Reading mutations in a minibinder against a DUF1273 protein

The binder covers a patch of loops and short stretches of helix on a DUF1273 family protein from Ruminococcus. This surface is rich in arginine, with aromatic and small polar residues in between. The binder is a helical minibinder of 69 residues.

Target sequence: MVRSICFTGHRHIVRTELPALLKELRRVLETAIPQGFVDFYAGGALGWDTYCAQTVLDLREEYPCIALHLVLPCSRGEQTARWTEAQKAAYDCIFREADSCEFVSEEYTKSCMRLRNQRLVELADCCICYCSDPAGRSGTAQTVRMAKQKGIPVINLVK

Starting binder: GKSRAELIDEIVEKFRKKHPEVAEEFAEKGLEEELEELADDFYDEYMFLDDDEAIEIMVEALKEFLREQ

Structure prediction before any mutation:
Amino acid sequence: MVRSICFTGHRHIVRTELPALLKELRRVLETAIPQGFVDFYAGGALGWDTYCAQTVLDLREEYPCIALHLVLPCSRGEQTARWTEAQKAAYDCIFREADSCEFVSEEYTKSCMRLRNQRLVELADCCICYCSDPAGRSGTAQTVRMAKQKGIPVINLVK
Amino acid sequence: GKSRAELIDEIVEKFRKKHPEVAEEFAEKGLEEELEELADDFYDEYMFLDDDEAIEIMVEALKEFLREQ
């Protein structure tokens, strides 16, 4: 049976925590793949989304059966307008290498991030997140609650 | 409609008017670029809230950043 994972998490991750966090992410994904998790959905944002997408692409070289799917809130021009050149380059690399891509909207709207997050959860059998405020009001916290309401497992890598 | 960049610029301007002492501290410390990056990071996470609510959450994050400097 083919299964899917979505990612949700904050745009800012404490730099000193990052090496250990990415090692744990890789370990979790390596455990999931033999269990039939082969479709990975990422939202295209900075931070967690980017690191998860990059980790999936690295793992795809070892596990050619897995796929990265992008669910994007709005056009590249809208999403990346204020980003640095390095951030845009990382986005472009991920976009080019991904196995599929869908856009929830072309324009940046008051609802596009929420709709993108809702779509990620709709596609997923499991959510792997980096959420420091699960009881809070961030878009990440809302997405985690959507996953819990759907009744799928949520694995939060915040320690 | 307004672009993402225009919406972020507007909420930053509202923040500067509501909390000029915090905005001045960023300027005095030469941290304007960091202010803009923090606002960009926070906006997508909280854009569904009323602007006043989003600003107060952002201000607490900005104050925390300043305490770490």
């Amino acid at each position: 049976m083919v299964r899917s994972i979505c990612f949700t998490g904050h745009r800012h991750i404490v730099r000193t925590e990052l090496p250990a966090l990415l090692k744990e992410l890789r370990r979790v994904l390596e455990t999931a793949i033999p269990q039939g998790f082969v479709d990975f959905y990422a939202g295209g944002a900075l931070g967690w989304d980017t690191y998860c997408a990059q980790t999936v692409l690295d793992l795809r070289e070892e596990y050619p059966c897995i796929a990265l799917h992008l669910v994007l809130p709005c056009s590249r021009g809208e999403q990346t307008a204020r980003w640095t050149e390095a951030q845009k380059a990382a986005y472009d690399c991920i976009f080019r290498e991904a196995d599929s891509c869908e856009f929830v909207s072309e324009e940046y709207t008051k609802s596009c991030m929420r709709l993108r997050n809702q779509r990620l959860v709709e596609l997923a059998d499991c959510c792997i997140c980096y959420c420091s405020d699960p009881a809070g009001r961030s878009g990440t916290a809302q997405t985690v609650r959507m996953a819990k309401q759907k009744g799928i497992p949520v694995i939060n890598l915040v320690k | 409609g307004k672009s993402r960049a225009e919406l972020i610029d507007e909420i930053v301007e509202k923040f500067r008017k509501k909390h000029p002492e915090v905005a001045e501290e960023f300027a005095e410390k030469g941290l304007e670029e960091e202010l803009e990056e923090l606002a960009d990071d926070f906006y997508d996470e909280y854009m569904f809230l009323d602007d006043d609510e989003a600003i107060e959450i952002m201000v607490e994050a900005l104050k925390e950043f300043l305490r770490e400097q």

All structures and all changes in binding described here are computed predictions, untested by experiment. Each step mutates the reference, meaning the best binder so far, and mutations are discarded unless they give a new reference.

Step 1. Binder Arg4, in the first helix, hydrogen bonds to target Glu78 and Gln79 and rests on target Tyr108, as does Tyr43 in the third helix. What do R4H and Y43W do?

Result: The rank is about the same. His4 keeps Glu78 and Tyr108 but loses Gln79, and Trp43 finds no steady partner. The lost contacts appear dispensable here.

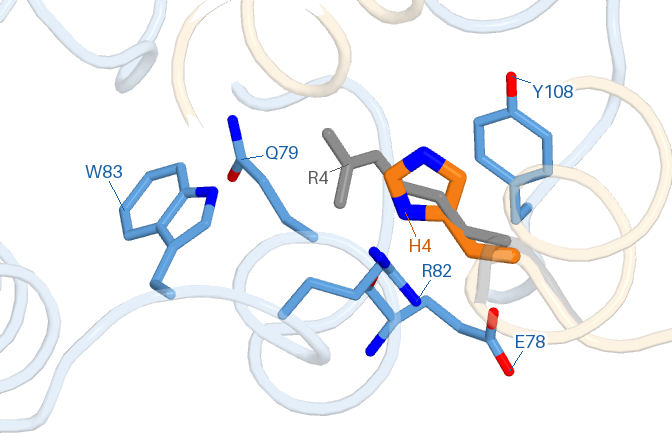
R4H near target Glu78, Gln79 and Tyr108, with the old side chain gray, the new one orange and target residues blue. Each close-up shows one of several predicted models, with close polar atoms joined by dashes; only those that persist from model to model count as bonds in the text.

Step 2. Binder Met47, in the loop after the third helix, touches target Tyr108, Lys110 and Met113, while Phe65, in the fourth helix, has no steady contact. How do M47Y and F65Y fare?

Result: Predicted binding is essentially unchanged. Tyr47 lies against target Met113 and Arg114 and hydrogen bonds to Gln142, and Tyr65 reaches target His12. Gains may offset losses, which include binder Asp44's bond to Tyr108.

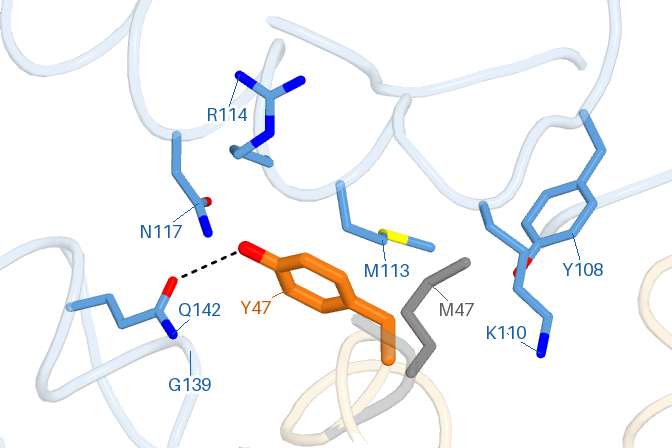
M47Y among target Tyr108, Lys110, Met113, Arg114 and Gln142.

Step 3. With binder Arg4 still against target Glu78, Gln79 and Tyr108, what does R4H do alone?

Result: It ranks about level. Histidine again holds Glu78 and Tyr108, suggesting that a compact polar ring can substitute for arginine.

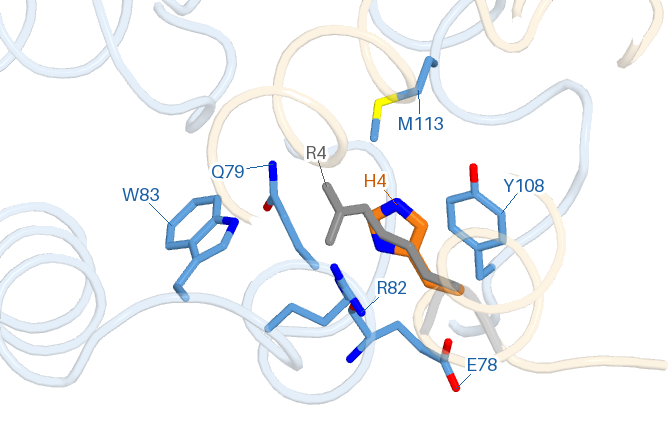
R4H beside target Glu78, Gln79 and Tyr108.

Step 4. Binder Asp41, in the third helix, lies against target Arg11, and Met47 against target Tyr108, Lys110 and Met113. What follows from D41A with M47Y?

Result: A large predicted gain makes this the reference. Ala41 still touches Arg11, and Tyr47 meets target Met113, Arg114 and Gln142. Binder Glu45 trades its Arg11 salt bridge for a bond to that residue's backbone and settles against target His10. Alanine may make room for this shift, but neither mutation is tested alone.

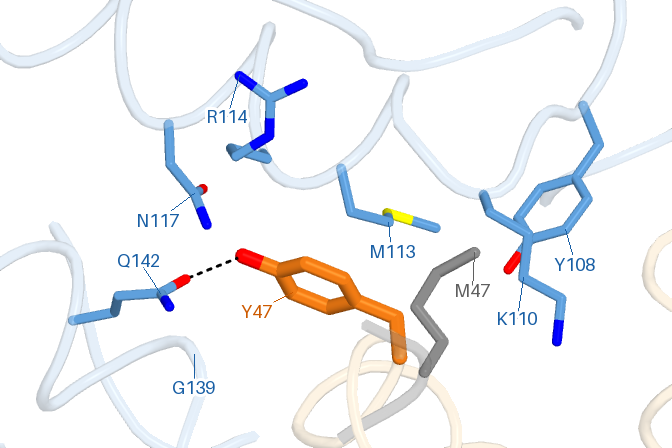
M47Y with target Met113, Arg114 and Gln142 nearby.

Step 5. Binder Arg4 retains its contacts, while Tyr43 now only grazes target Tyr108 and Lys110. How do R4H and Y43W perform in this setting?

Result: The pair is predicted to impair binding. His4 loses target Gln79, Trp43 has no steady contact, and binder Glu45 loses its bond to the target Arg11 backbone. A previously neutral pair can evidently depend on its surroundings.

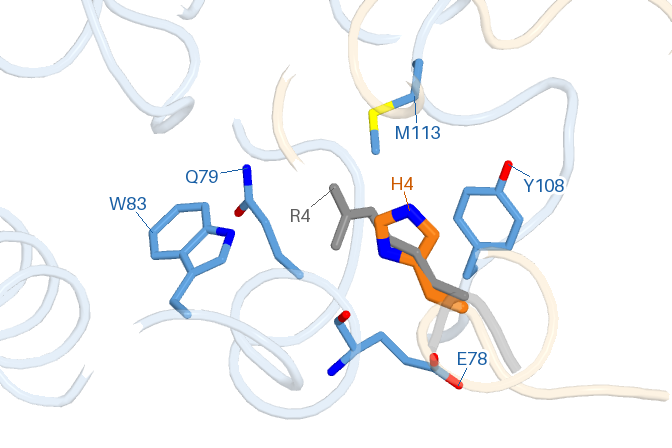
R4H near target Glu78, Gln79 and Tyr108.

Step 6. Binder Ser3, just before the first helix, brushes target Glu78, and Glu37, in the third helix, brushes target Thr84 and Gln87. What about S3Y with E37K?

Result: The design ranks lower. Tyr3 bonds to Glu78 through its backbone, and Lys37 remains peripheral. Added positive charge may suit this arginine-rich surface poorly, though the mutations are not separated.

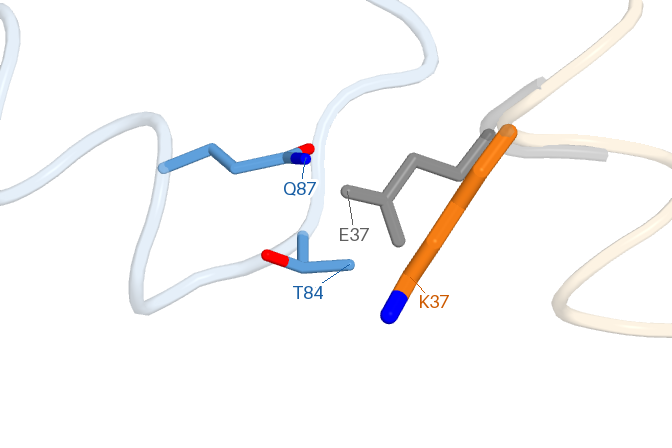
E37K beside target Thr84 and Gln87.

Step 7. Binder Phe48, in the loop, rests on target Arg137, Ser138 and Gln142. What is the effect of F48D?

Result: It is predicted to stabilize the complex and becomes the reference. Asp48 only grazes Gln142, but binder Glu45 regains its salt bridge to target Arg11 and bonds to Ser138. Removing the ring may let Glu45 reposition, and a negative charge plausibly suits the nearby arginines.

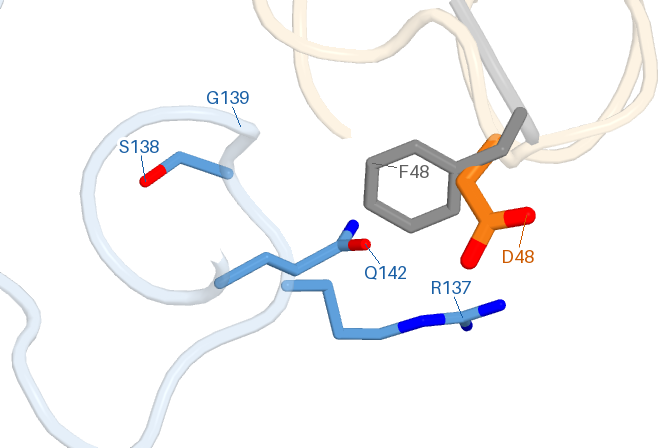
F48D near target Arg137, Ser138 and Gln142.

Step 8. Binder Tyr46, also in the loop, lies against target Arg137 and Ser138. What happens with Y46H?

Result: The predicted loss is large. His46 keeps Ser138 but loses Arg137, and the salt bridges from binder Glu45 to target Arg11 and from binder Asp40 to target Arg82 disappear. Tyrosine's larger ring probably supports the arginine better and steadies the loop.

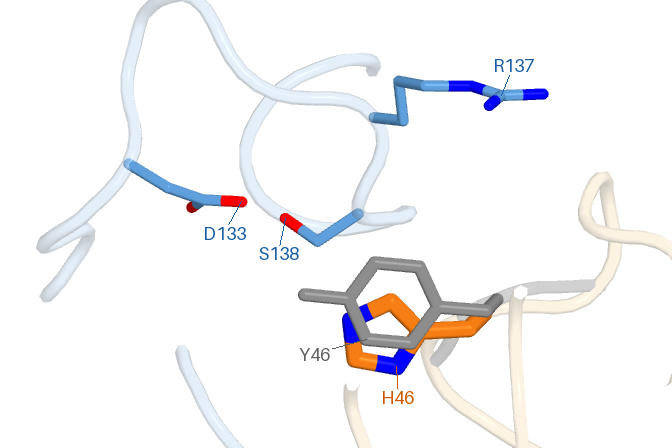
Y46H beside target Arg137 and Ser138.

Step 9. Binder Asp44, in the third helix, touches target Arg11 and Met113. How does F at this position, the mutation D44F, compare?

Result: By the model, it is less likely to bind. Phe44 leaves both partners for target Tyr108. The new contact apparently cannot replace an acid beside Arg11.

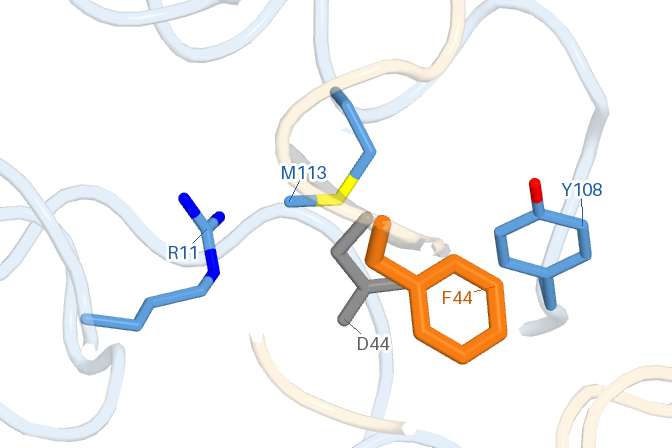
D44F among target Arg11, Tyr108 and Met113.

Step 10. Binder Arg4 meets target Glu78, Gln79 and Tyr108, and Asp44 meets target Arg11 and Met113. What do R4G and D44I bring?

Result: They are predicted to destabilize the complex greatly. Gly4 keeps only a backbone bond to Glu78, while Ile44 retains both neighbors without the charge. Lost packing, glycine's flexibility in a helix and the missing acid could all contribute.

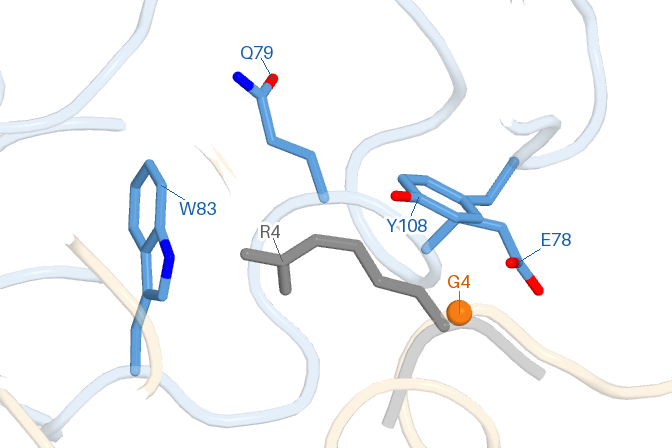
R4G near target Glu78, Gln79 and Tyr108.

Step 11. Binder Ser3 skims target Glu78, and Glu33, in the third helix, skims target Thr84. Where do S3L and E33I leave the design?

Result: It ranks lower. Leu3 hardly touches Glu78, and Ile33 has no steady contact. These greasy side chains seem to find nothing to bury against, and the salt bridges of binder Asp40 and Glu45 are lost.

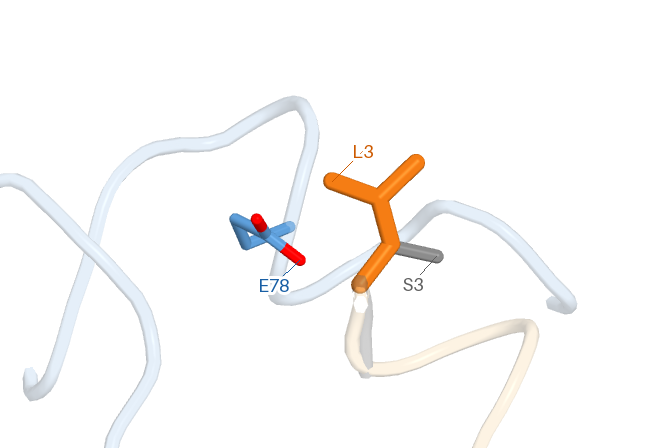
S3L beside target Glu78.

Step 12. Binder Ala41 sits against target Arg11. What does A41Y change?

Result: It is predicted to impair binding severely. Tyr41 keeps Arg11 and adds target His10, so the contacts do not explain the drop. Crowding is one possibility.

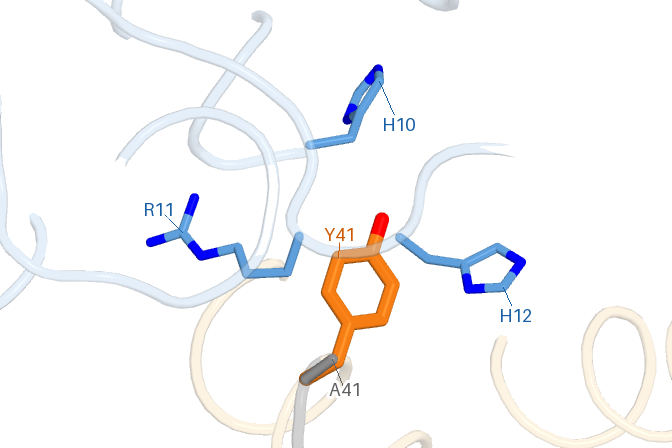
A41Y near target His10, Arg11 and His12.

Step 13. Binder Arg4 touches target Glu78, Gln79 and Tyr108, and Leu38, in the third helix, touches target His12. How do R4I and L38F fare?

Result: This is a predicted loss. Ile4 keeps Glu78 and Tyr108 but not Gln79, and Phe38 stays on His12. Binder Glu45 loses polar contacts with target Arg11, Ser138 and Thr140, which may be the cost, although either mutation could be responsible.

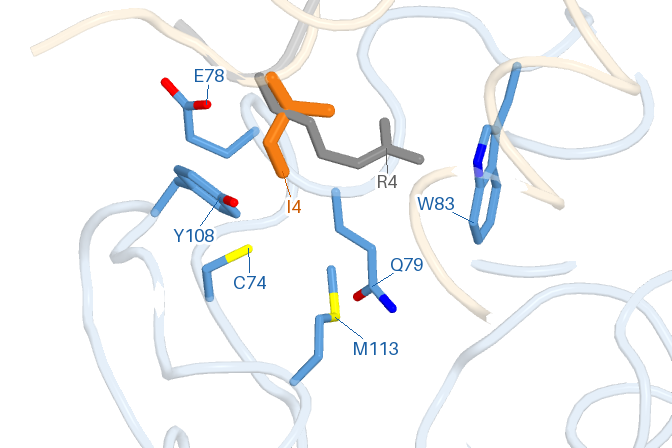
R4I near target Glu78, Gln79 and Tyr108.

Step 14. Binder Arg4 has those same partners, and Asp40, in the third helix, forms a salt bridge with target Arg82 and a hydrogen bond with Trp83. What comes of R4H with D40E?

Result: The pair is predicted to improve binding and becomes the reference. His4 holds target Glu78 and Tyr108, Glu40 preserves aspartate's interactions, and binder Glu45 regains the target Arg11 backbone. Glutamate's reach may give better geometry. R4H alone was neutral on the starting binder, but D40E is never isolated.

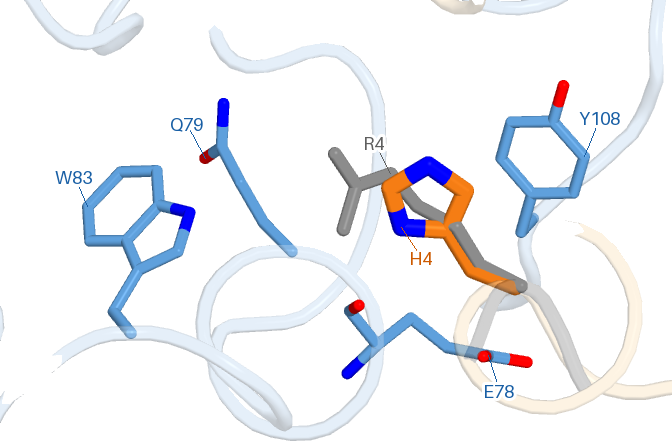
R4H with target Glu78, Gln79 and Tyr108.

Step 15. Binder Ile8, in the first helix, leans on target Arg82, and Tyr43 grazes target Tyr108 and Lys110. What do I8V and Y43W do?

Result: There is no clear predicted change. Val8 keeps Arg82, while Trp43 bonds to Tyr108 and rests on Lys110. Extra contacts need not raise the rank.

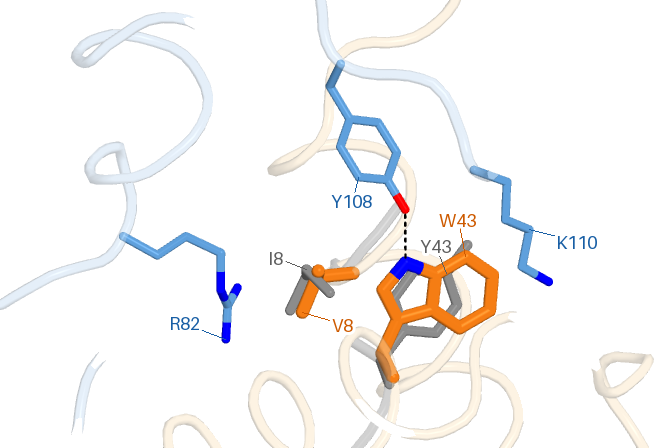
Y43W and I8V near target Arg82, Tyr108 and Lys110.

Step 16. Binder Ala5, in the first helix, sits against target Arg82, and Glu37 brushes target Thr84 and Gln87. What is the effect of A5T with E37K?

Result: The design ranks far lower. Thr5 stays on Arg82 and Lys37 grazes only Thr84, while binder His4 loses its backbone bond to target Glu78 and Glu40 its bond to target Trp83. Threonine's branching or the charge reversal may disturb the fit.

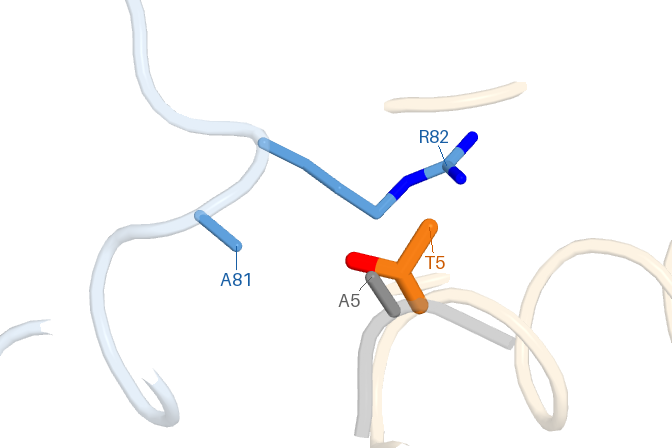
A5T beside target Ala81 and Arg82.

The best design comes from step 14 and carries R4H, D40E, D41A, M47Y and F48D. It ranks far above the start, with a confidently predicted interface.

Final binder: GKSHAELIDEIVEKFRKKHPEVAEEFAEKGLEEELEELAEAFYDEYYDLDDDEAIEIMVEALKEFLREQ

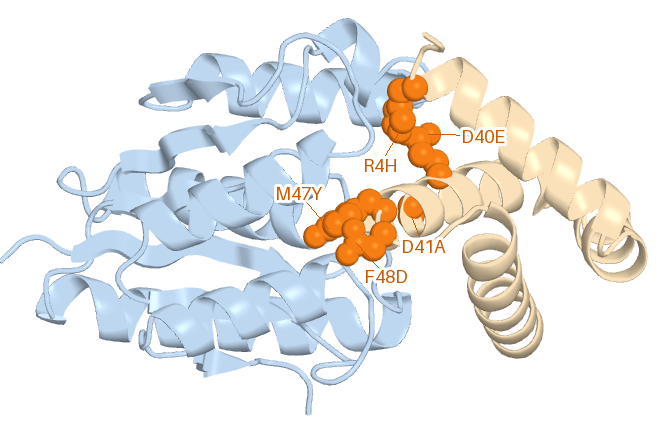
The final complex, with the target pale blue, the binder pale orange and side chains that differ from the start as orange spheres.

The predictions favor a binder that meets this target's arginines with acids. Binder Asp9, Glu36 and Glu40 pair with target Arg82, and binder Glu53 with target Arg137. Binder Glu45 bridges to target Arg11 and bonds into the stretch from Ser138 to Thr140. Positions 9, 36, 45 and 53 are never mutated, so their importance is inferred from structure alone.

Among the tested binder positions, the predictions favor a small residue at 41, aspartate at 44 and 48, and tyrosine at 46 against target Arg137. The best design also has tyrosine at 47, spanning target Met113, Arg114 and Gln142, and histidine at 4, where arginine also serves. The predictions disfavor large rings at 41, 44 and 48 and histidine at 46. Less certainly, since these appear only in pairs, they disfavor lysine at 37, glycine or isoleucine at 4, and bulky or greasy additions at peripheral positions 3 and 33.